Antibody mutations at the surface of ribonuclease VapC

The target is the ribonuclease VapC from Coriobacteriaceae. Its sequence is: MGNAPSLLLDTNVWVDLYDGNRPLHLRAQALLTRAIERDAAIFYAVPTLKDLYYLLSRSLKHRARAEHESLRKEDAVSAESIAWACVENMQDIAAPVAVDLSDVWLAGTYRELHRDFEDNLVAAAATRCGADILVTNDEQFLRHCPVRAMDVADTLAYLGLSAYR

The binder is an antibody Fv with this starting sequence: VH: QVQLVQSGAEVKKPGASVKVSCKAFGYTFTIHVLHWVRQAPGQGLEWVGWILPDLGETRYAQKFQGRVTMTRDTSISTAYMELSRLRSDDTAVYYCARAEDPDIPGLASWGQGTMVTVSS VL: DIQMTQSPSSVSASVGDRVTIACQASQYIQNELNWYQQRPGKAPQLLIYKASNLQSGVPSRFSGSGSGTDFTLTINSLQPEDFATYYCQQSYVLRLTFGGGTKLEIK

Folding the sequences together gives this model.
Amino acid sequence: MGNAPSLLLDTNVWVDLYDGNRPLHLRAQALLTRAIERDAAIFYAVPTLKDLYYLLSRSLKHRARAEHESLRKEDAVSAESIAWACVENMQDIAAPVAVDLSDVWLAGTYRELHRDFEDNLVAAAATRCGADILVTNDEQFLRHCPVRAMDVADTLAYLGLSAYR
Amino acid sequence: QVQLVQSGAEVKKPGASVKVSCKAFGYTFTIHVLHWVRQAPGQGLEWVGWILPDLGETRYAQKFQGRVTMTRDTSISTAYMELSRLRSDDTAVYYCARAEDPDIPGLASWGQGTMVTVSS
Amino acid sequence: DIQMTQSPSSVSASVGDRVTIACQASQYIQNELNWYQQRPGKAPQLLIYKASNLQSGVPSRFSGSGSGTDFTLTINSLQPEDFATYYCQQSYVLRLTFGGGTKLEIK
Repeated sequence: MGNAPSLLLDTNVWVDLYDGNRPLHLRAQALLTRAIERDAAIFYAVPTLKDLYYLLSRSLKHRARAEHESLRKEDAVSAESIAWACVENMQDIAAPVAVDLSDVWLAGTYRELHRDFEDNLVAAAATRCGADILVTNDEQFLRHCPVRAMDVADTLAYLGLSAYR
Repeated sequence: QVQLVQSGAEVKKPGASVKVSCKAFGYTFTIHVLHWVRQAPGQGLEWVGWILPDLGETRYAQKFQGRVTMTRDTSISTAYMELSRLRSDDTAVYYCARAEDPDIPGLASWGQGTMVTVSS
Repeated sequence: DIQMTQSPSSVSASVGDRVTIACQASQYIQNELNWYQQRPGKAPQLLIYKASNLQSGVPSRFSGSGSGTDFTLTINSLQPEDFATYYCQQSYVLRLTFGGGTKLEIK
């Protein structure tokens, strides 16, 4: 069925979803809710799991240091446990897109349009899975993306909510 | 049946502000993006911006950034567009419009338009 | 921003004629191109969405074609009510942009 769009979410959107202190957290939650209501497929490039774990655990440890003036053992363990849980939840709610050397080659073909290797790898994943929209809040990536890309606000507007009842 | 009903015509002097309303009927107001589009006399269509009423999220065309504010009151299913520091070239008919759904992305529903005249 | 270039800016034609109107996008927009008809003093009306799909209630004499950057609206066997202004509009991104319009006048 071609009515429900498919989305591939960039790392910054996933981090916004799982980190309640980020300015765009509520928008990321709204995007997830609306995607579920539209029965839209949600994808991620597998390397994004590594990036989510790193960025989220780092952010939590940084906040613990700021709050307690040091990073205690229990804070470090807690941060890592939370990051693991978020990675597991991400796998539960979205579908992985494998990335191998063919995607690295495809990313290389995008280099003239956009110089960022990591972004181009995400774009290659979007191409591999046939995503209708690559969702990212990165302004440079939006300007120079080789695939159809939107930020979270535009994706929310695009999805709209259809009446299901 | 979807219906968008706009406020009446306005005559303003340069430097003033205008606030145009758009009341929605026949659909769930909060879950559909509403676009604002204007048309100066004898000219083409120009996108002003959009609002997503449930979050109050907005996006404005570059030329209006800093002068336009879009808001809504979800309790009465009404959206507003306010344009400040008016100039004579802001004289136009202002429309609110929406797409039916992502499968039909064109603007299928339009308000009747609100004429805003800016003259000294 | 995605610029939409529409041609011609005006065309004169007779009832029964076939008319084509072109629209070009400044970048690839897949099939995310919509067409509108606007009669004087009225709001625009959606004719064609996603390049080639007729909106409900639109007569079959209207058709749209194209993909990528080049799009065409065709009106077969013009009727008196078809004398109006026509606009193309991209929806590839939600910062919508419109073509400059094509005024179709009676010859």

The site includes a helix bearing R27, R34 and R38, the N-terminal loop around P5, and the stretch from V147 to R165. That stretch holds the charged R148, D151 and D154, a largely hydrophobic run from L156 to L161, and the C-terminal tail.

HC and LC mark the binder's heavy and light chains, each numbered sequentially, and residues without a chain label are the target's. All structures and binding effects here are computed, not measured.

Mutant 1. Q: If the binder carried LC E32D, would its predicted binding get stronger? A: No, it would weaken instead. This CDR-L1 mutation keeps the negative charge but shortens its reach. Neither the start nor the mutant can be placed reliably on the target, so contacts cannot explain the loss. The start remains the running best.

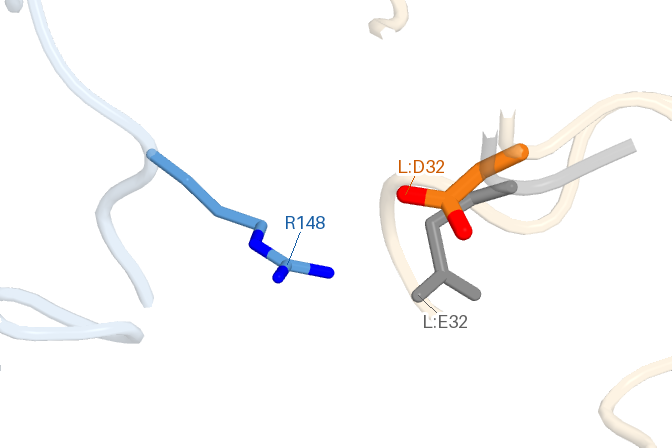
LC E32D is shown with target R148, with the old side chain gray, the new one orange and the target blue. Each close-up shows one of several predicted models, with close polar atoms joined by dashes; only those that persist from model to model count as bonds in the text.

Mutant 2. Q: Is predicted binding gained or reduced with HC W50K and LC L94N? A: Reduced. Hydrophobic residues in CDR-H2 and CDR-L3 become charged and polar, respectively. Losing nonpolar surface may matter, but neither design has a dependable pose to support that idea.

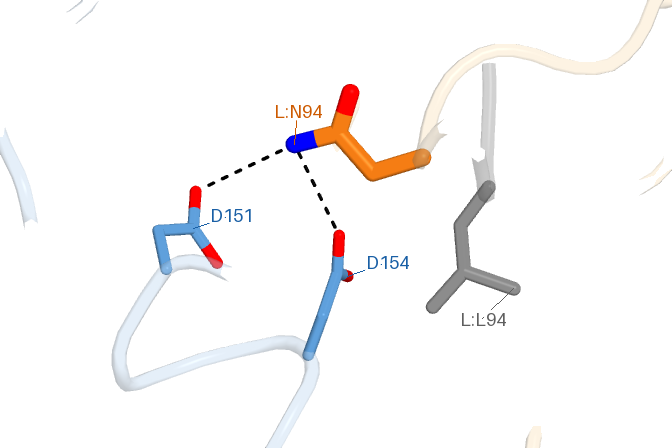
LC L94N appears with target D151 and D154, the old binder overlaid on the new pose.

Mutant 3. Q: Do HC H32N, HC L55H, LC Y92E and LC L94E leave modelled binding better or worse than the running best? A: Worse. CDR-L3 trades an aromatic ring and a leucine for two acids, while CDR-H1 and CDR-H2 also change. The binding geometry stays uncertain, leaving the cause unresolved.

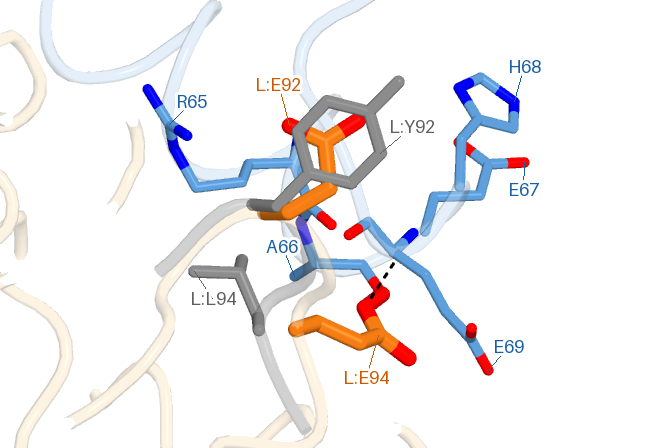
LC L94E and LC Y92E appear with target R65 through E69, the old binder overlaid on the new pose.

Mutant 4. Q: Would HC D54W strengthen predicted binding? A: No, it would weaken it. A small CDR-H2 acid becomes a bulky aromatic. Either lost charge or added size could be responsible, but there is no trustworthy pose to inspect.

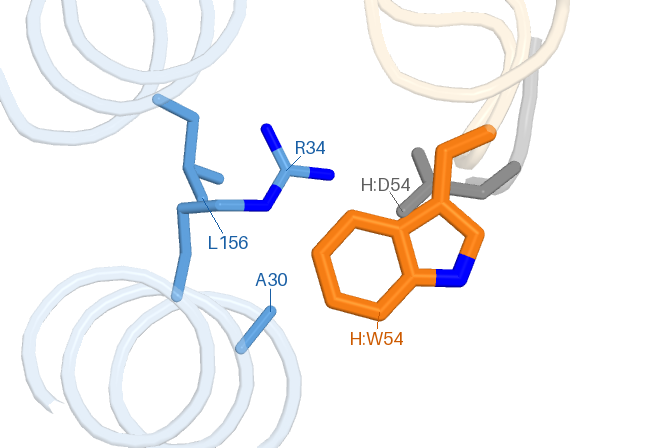
HC D54W is shown with target A30, R34 and L156.

Mutant 5. Q: Is computed binding gained or reduced with HC P102R? A: Gained, by a large margin. The complex now has a well-defined pose. The new CDR-H3 arginine rests against target P5, Y158 and L161 and hydrogen-bonds to the backbone of Y158 and L159. Its long stem and polar tip apparently suit this mix of nonpolar side chains and exposed backbone, despite the positive target R38 nearby. This becomes the running best.

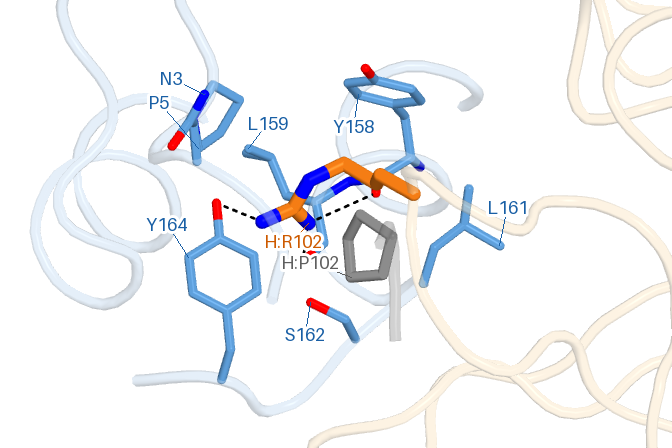
HC P102R is shown with target P5, Y158, L159 and L161.

Mutant 6. Q: Is predicted binding better or worse with HC V33Q and HC D103A? A: Far worse. HC V33 in CDR-H1 sits against target A157, whereas HC D103 in CDR-H3 only grazes the target's N-terminus. With both replaced, the pose becomes uncertain. A longer, polar glutamine may fit poorly against A157, although neither mutation is tested alone.

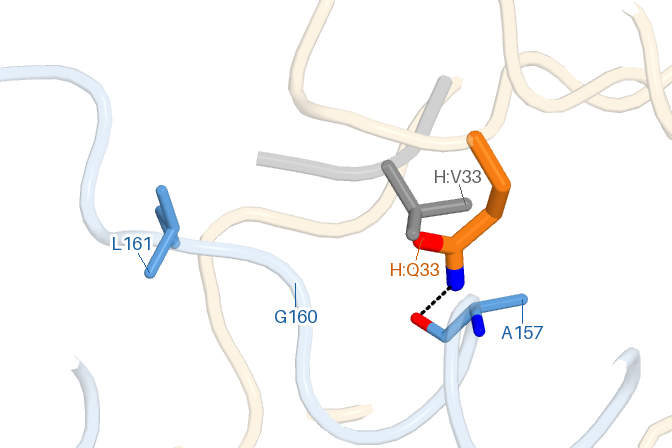
HC V33Q is shown with target A157, G160 and L161.

Mutant 7. Q: If the binder carried HC R59G, would its modelled binding get stronger? A: No, it would weaken. The CDR-H2 arginine forms salt bridges with target D151 and D154, though it also lies near the like-charged R27. Glycine makes no lasting contact. The lost bridges, a looser backbone or both could account for the decline.

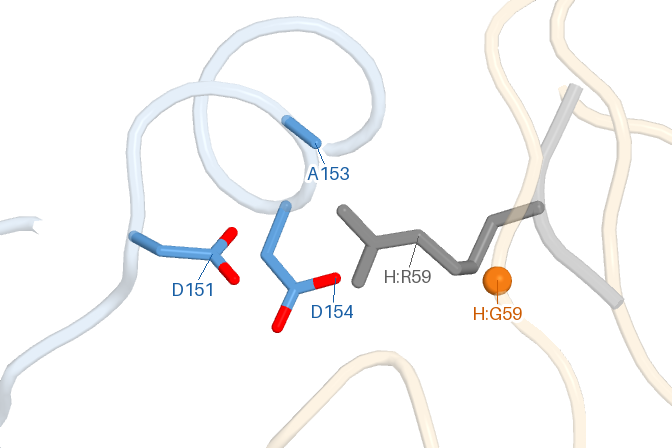
HC R59G is shown with target D151, A153 and D154.

Mutant 8. Q: Is predicted binding gained or reduced with HC V33A, HC D54L, HC A99E and HC R102L? A: Greatly reduced. No reliable pose remains. The mutations shrink the side chain against target A157, remove the acid paired with R34, put a charge near L161 and take away arginine's hydrogen bonds to the target backbone. Their individual effects cannot be separated.

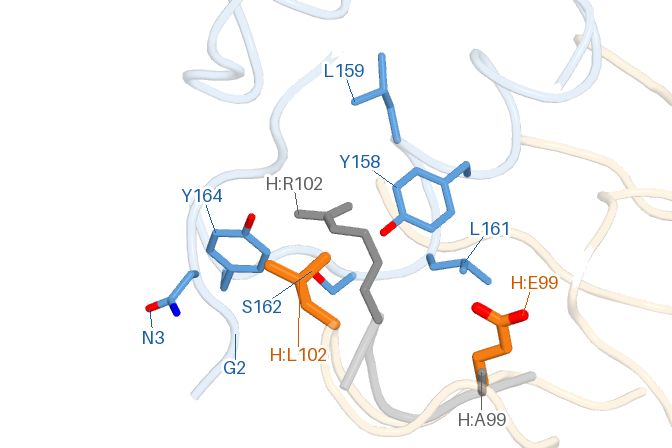
HC R102L and HC A99E appear with target Y158, L159 and L161, the mutant overlaid on the earlier pose.

Mutant 9. Q: Does HC D54Y leave computed binding better or worse than the running best? A: Far worse. The aspartate forms a salt bridge with target R34, which neutral tyrosine cannot reproduce, and the binder's placement becomes unclear. Together with the tryptophan and leucine mutants, this suggests that the position needs a negative charge.

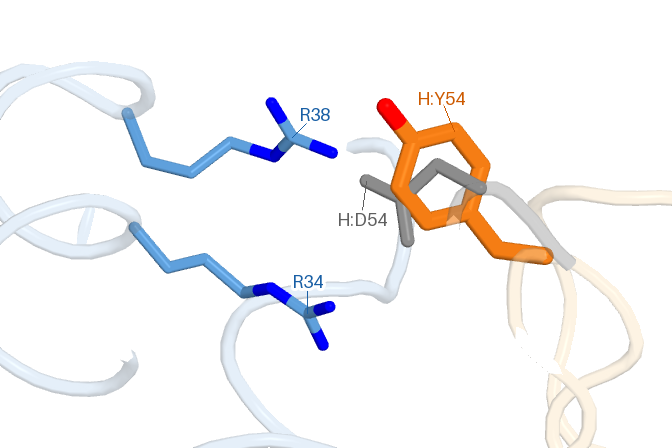
HC D54Y is shown with target R34 and R38.

Mutant 10. Q: Would HC I31D and LC Q30R strengthen predicted binding? A: No, it would stay about the same. In CDR-H1, a backbone hydrogen bond to target R38 and packing against A163 give way to faint contacts with G160 through S162. In CDR-L1, arginine lies against target R148, which glutamine only brushes, but brings like charges together. These effects may be small or may cancel, and neither mutation is kept.

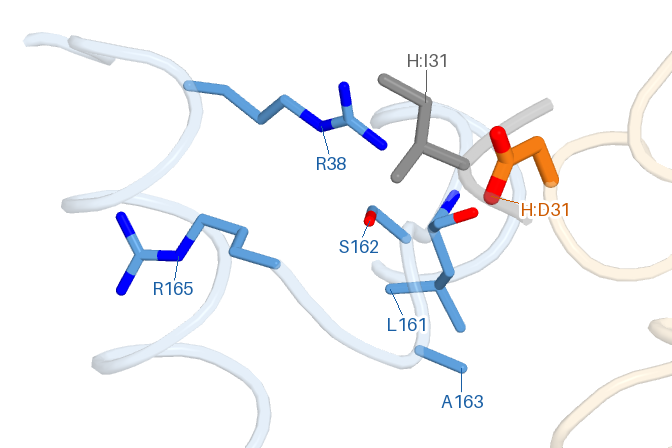
HC I31D is shown with target R38, L161, S162 and A163.

Mutant 11. Q: Is modelled binding gained or reduced with HC R59S, HC R102L, LC S91P and LC L94M? A: Gained, and greatly. LC M94 keeps leucine's contacts with target M150, A157 and Y158 and adds D154 and L161, plausibly because methionine is longer and more flexible. HC L102 loses arginine's hydrogen bonds but retains its packing, adds target S162 and bonds backbone to backbone with L161. LC P91 preserves a backbone hydrogen bond to target R148 and may stiffen CDR-L3. HC S59 gives up both salt bridges and merely skims D154, but also removes a positive charge near R27. No single mutation can be credited, and all four enter the running best.

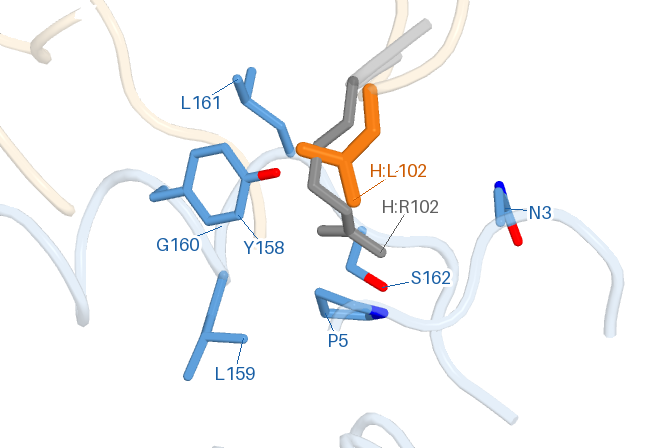
HC R102L is shown with target P5, Y158, L161 and S162.

Mutant 12. Q: Is predicted binding better or worse with HC D101S? A: Neither; it looks about equal. Aspartate and serine both make only glancing contact with target L161, so this CDR-H3 side chain seems to contribute little here. The running best keeps aspartate.

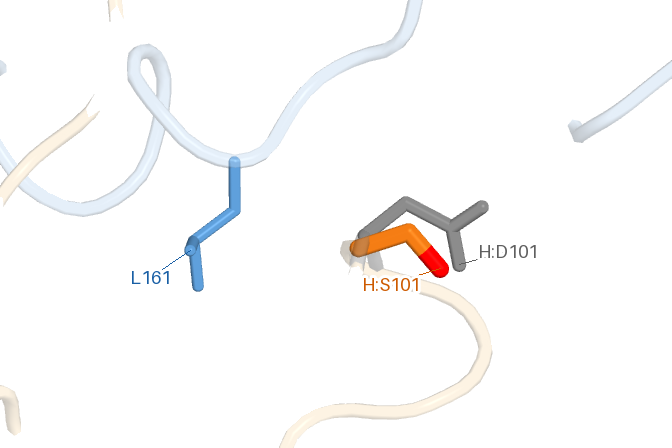
HC D101S is shown with target L161.

Mutant 13. Q: If the binder carried HC L102R and LC R95K, would its computed binding get stronger? A: Yes, it would. HC R102 gives up packing against target S162 but recovers the hydrogen bonds to Y158 and L159 while keeping the backbone bond with L161. In CDR-L3, LC K95 forms salt bridges with target D151 and D154, where arginine scarcely reaches D154. Elsewhere, HC T28 and HC H32 gain hydrogen bonds to the target's tail and HC H32 meets S162, while HC W50 loses a hydrogen bond to D154. Either mutation could drive the gain, and both are carried forward.

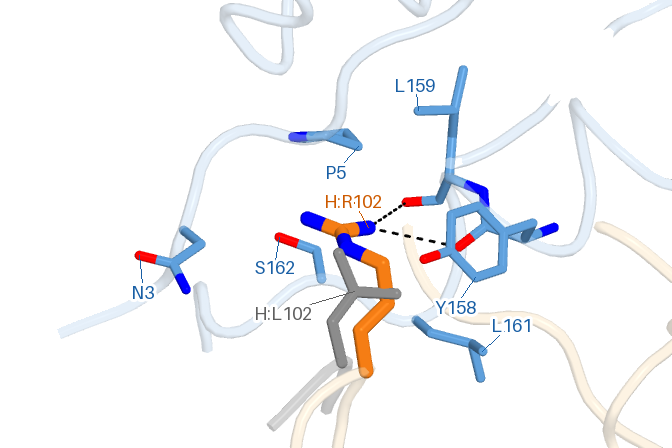
HC L102R is shown with target P5, Y158, L159 and L161.

Mutant 14. Q: Is predicted binding gained or reduced with HC T28D, HC W50M, HC D54E and LC M94I? A: Sharply reduced. HC D28 in CDR-H1 loses threonine's hydrogen bond to the backbone of target R165. HC M50 covers A157 but no longer A153, and the shorter, branched LC I94 misses M150 and L161. HC E54 preserves the salt bridge with R34. Elsewhere, HC S59 and HC R102 gain contacts while HC I31 and HC H32 lose some. Thinner hydrophobic packing and a looser hold on the tail are plausible causes, though neither is isolated.

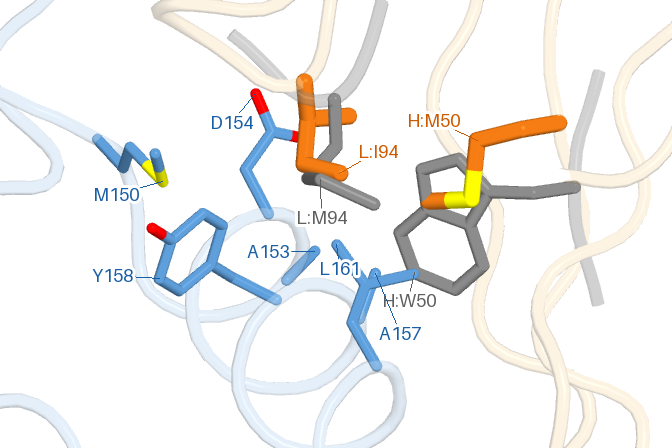
LC M94I and HC W50M are shown with target M150, A153, A157 and L161.

Mutant 15. Q: Do HC H32Y, HC L55I, HC D101N and HC R102P leave modelled binding better or worse than the running best? A: Worse. HC P102 touches target L161 and S162 but loses P5, Y158 and the arginine's hydrogen bonds, consistent with proline having no donor. HC Y32 lies along L161 through A163 without histidine's bond to Y164. HC I55 only grazes L156, which leucine contacts closely, and HC N101 lets go of A163. Target R165 also loses its links to HC T28 and HC E100. Mutant 5 makes proline a likely contributor, but the others may share the cost.

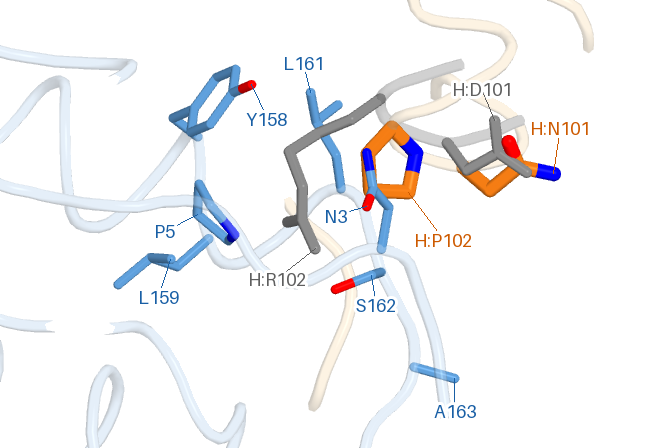
HC R102P and HC D101N are shown with target P5, Y158, L161 and A163.

The best design overall is mutant 13, which is predicted to bind far better than the start, in a well-defined pose. It carries HC R59S, HC P102R, LC S91P, LC L94M and LC R95K.

Its sequence is: VH: QVQLVQSGAEVKKPGASVKVSCKAFGYTFTIHVLHWVRQAPGQGLEWVGWILPDLGETSYAQKFQGRVTMTRDTSISTAYMELSRLRSDDTAVYYCARAEDRDIPGLASWGQGTMVTVSS VL: DIQMTQSPSSVSASVGDRVTIACQASQYIQNELNWYQQRPGKAPQLLIYKASNLQSGVPSRFSGSGSGTDFTLTINSLQPEDFATYYCQQPYVMKLTFGGGTKLEIK

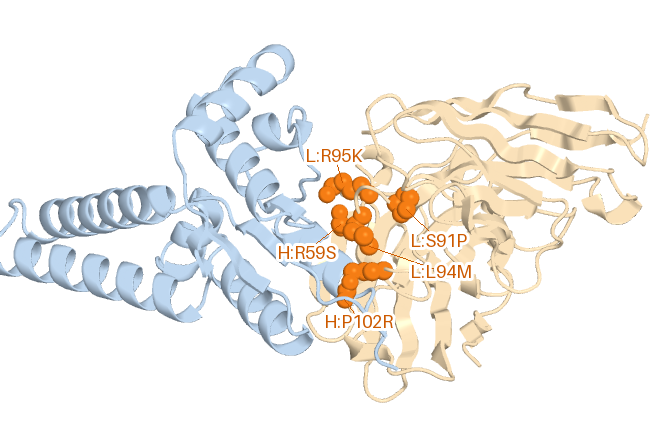
The final complex is shown with the target pale blue, the binder pale orange and side chains that differ from the start as orange spheres.

The predictions favor a hydrophobic center ringed by complementary charges. HC V33, HC W50, HC L52, HC L55 and the long, flexible LC M94 cover the target's nonpolar surface from M150 to L161. HC position 102 suits a side chain that reaches P5, Y158 and L161. Leucine can serve, but arginine also hydrogen-bonds to the target backbone and gives the only predicted gain traced to a single mutation.

Around that center, the best-supported charge is an acid at HC position 54, facing target R34. The model also pairs LC K95 with D151 and D154, HC E57 with R27, HC E100 with R165 and LC E32 with R148, while the polar HC T28 and HC H32 hold the tail's backbone. The predictions argue against proline at HC 102, aromatics at HC 54, glycine at HC 59 and a shorter acid at LC 32. Less directly, the combined mutations disfavor smaller or more polar side chains at HC 33, HC 50 and LC 94.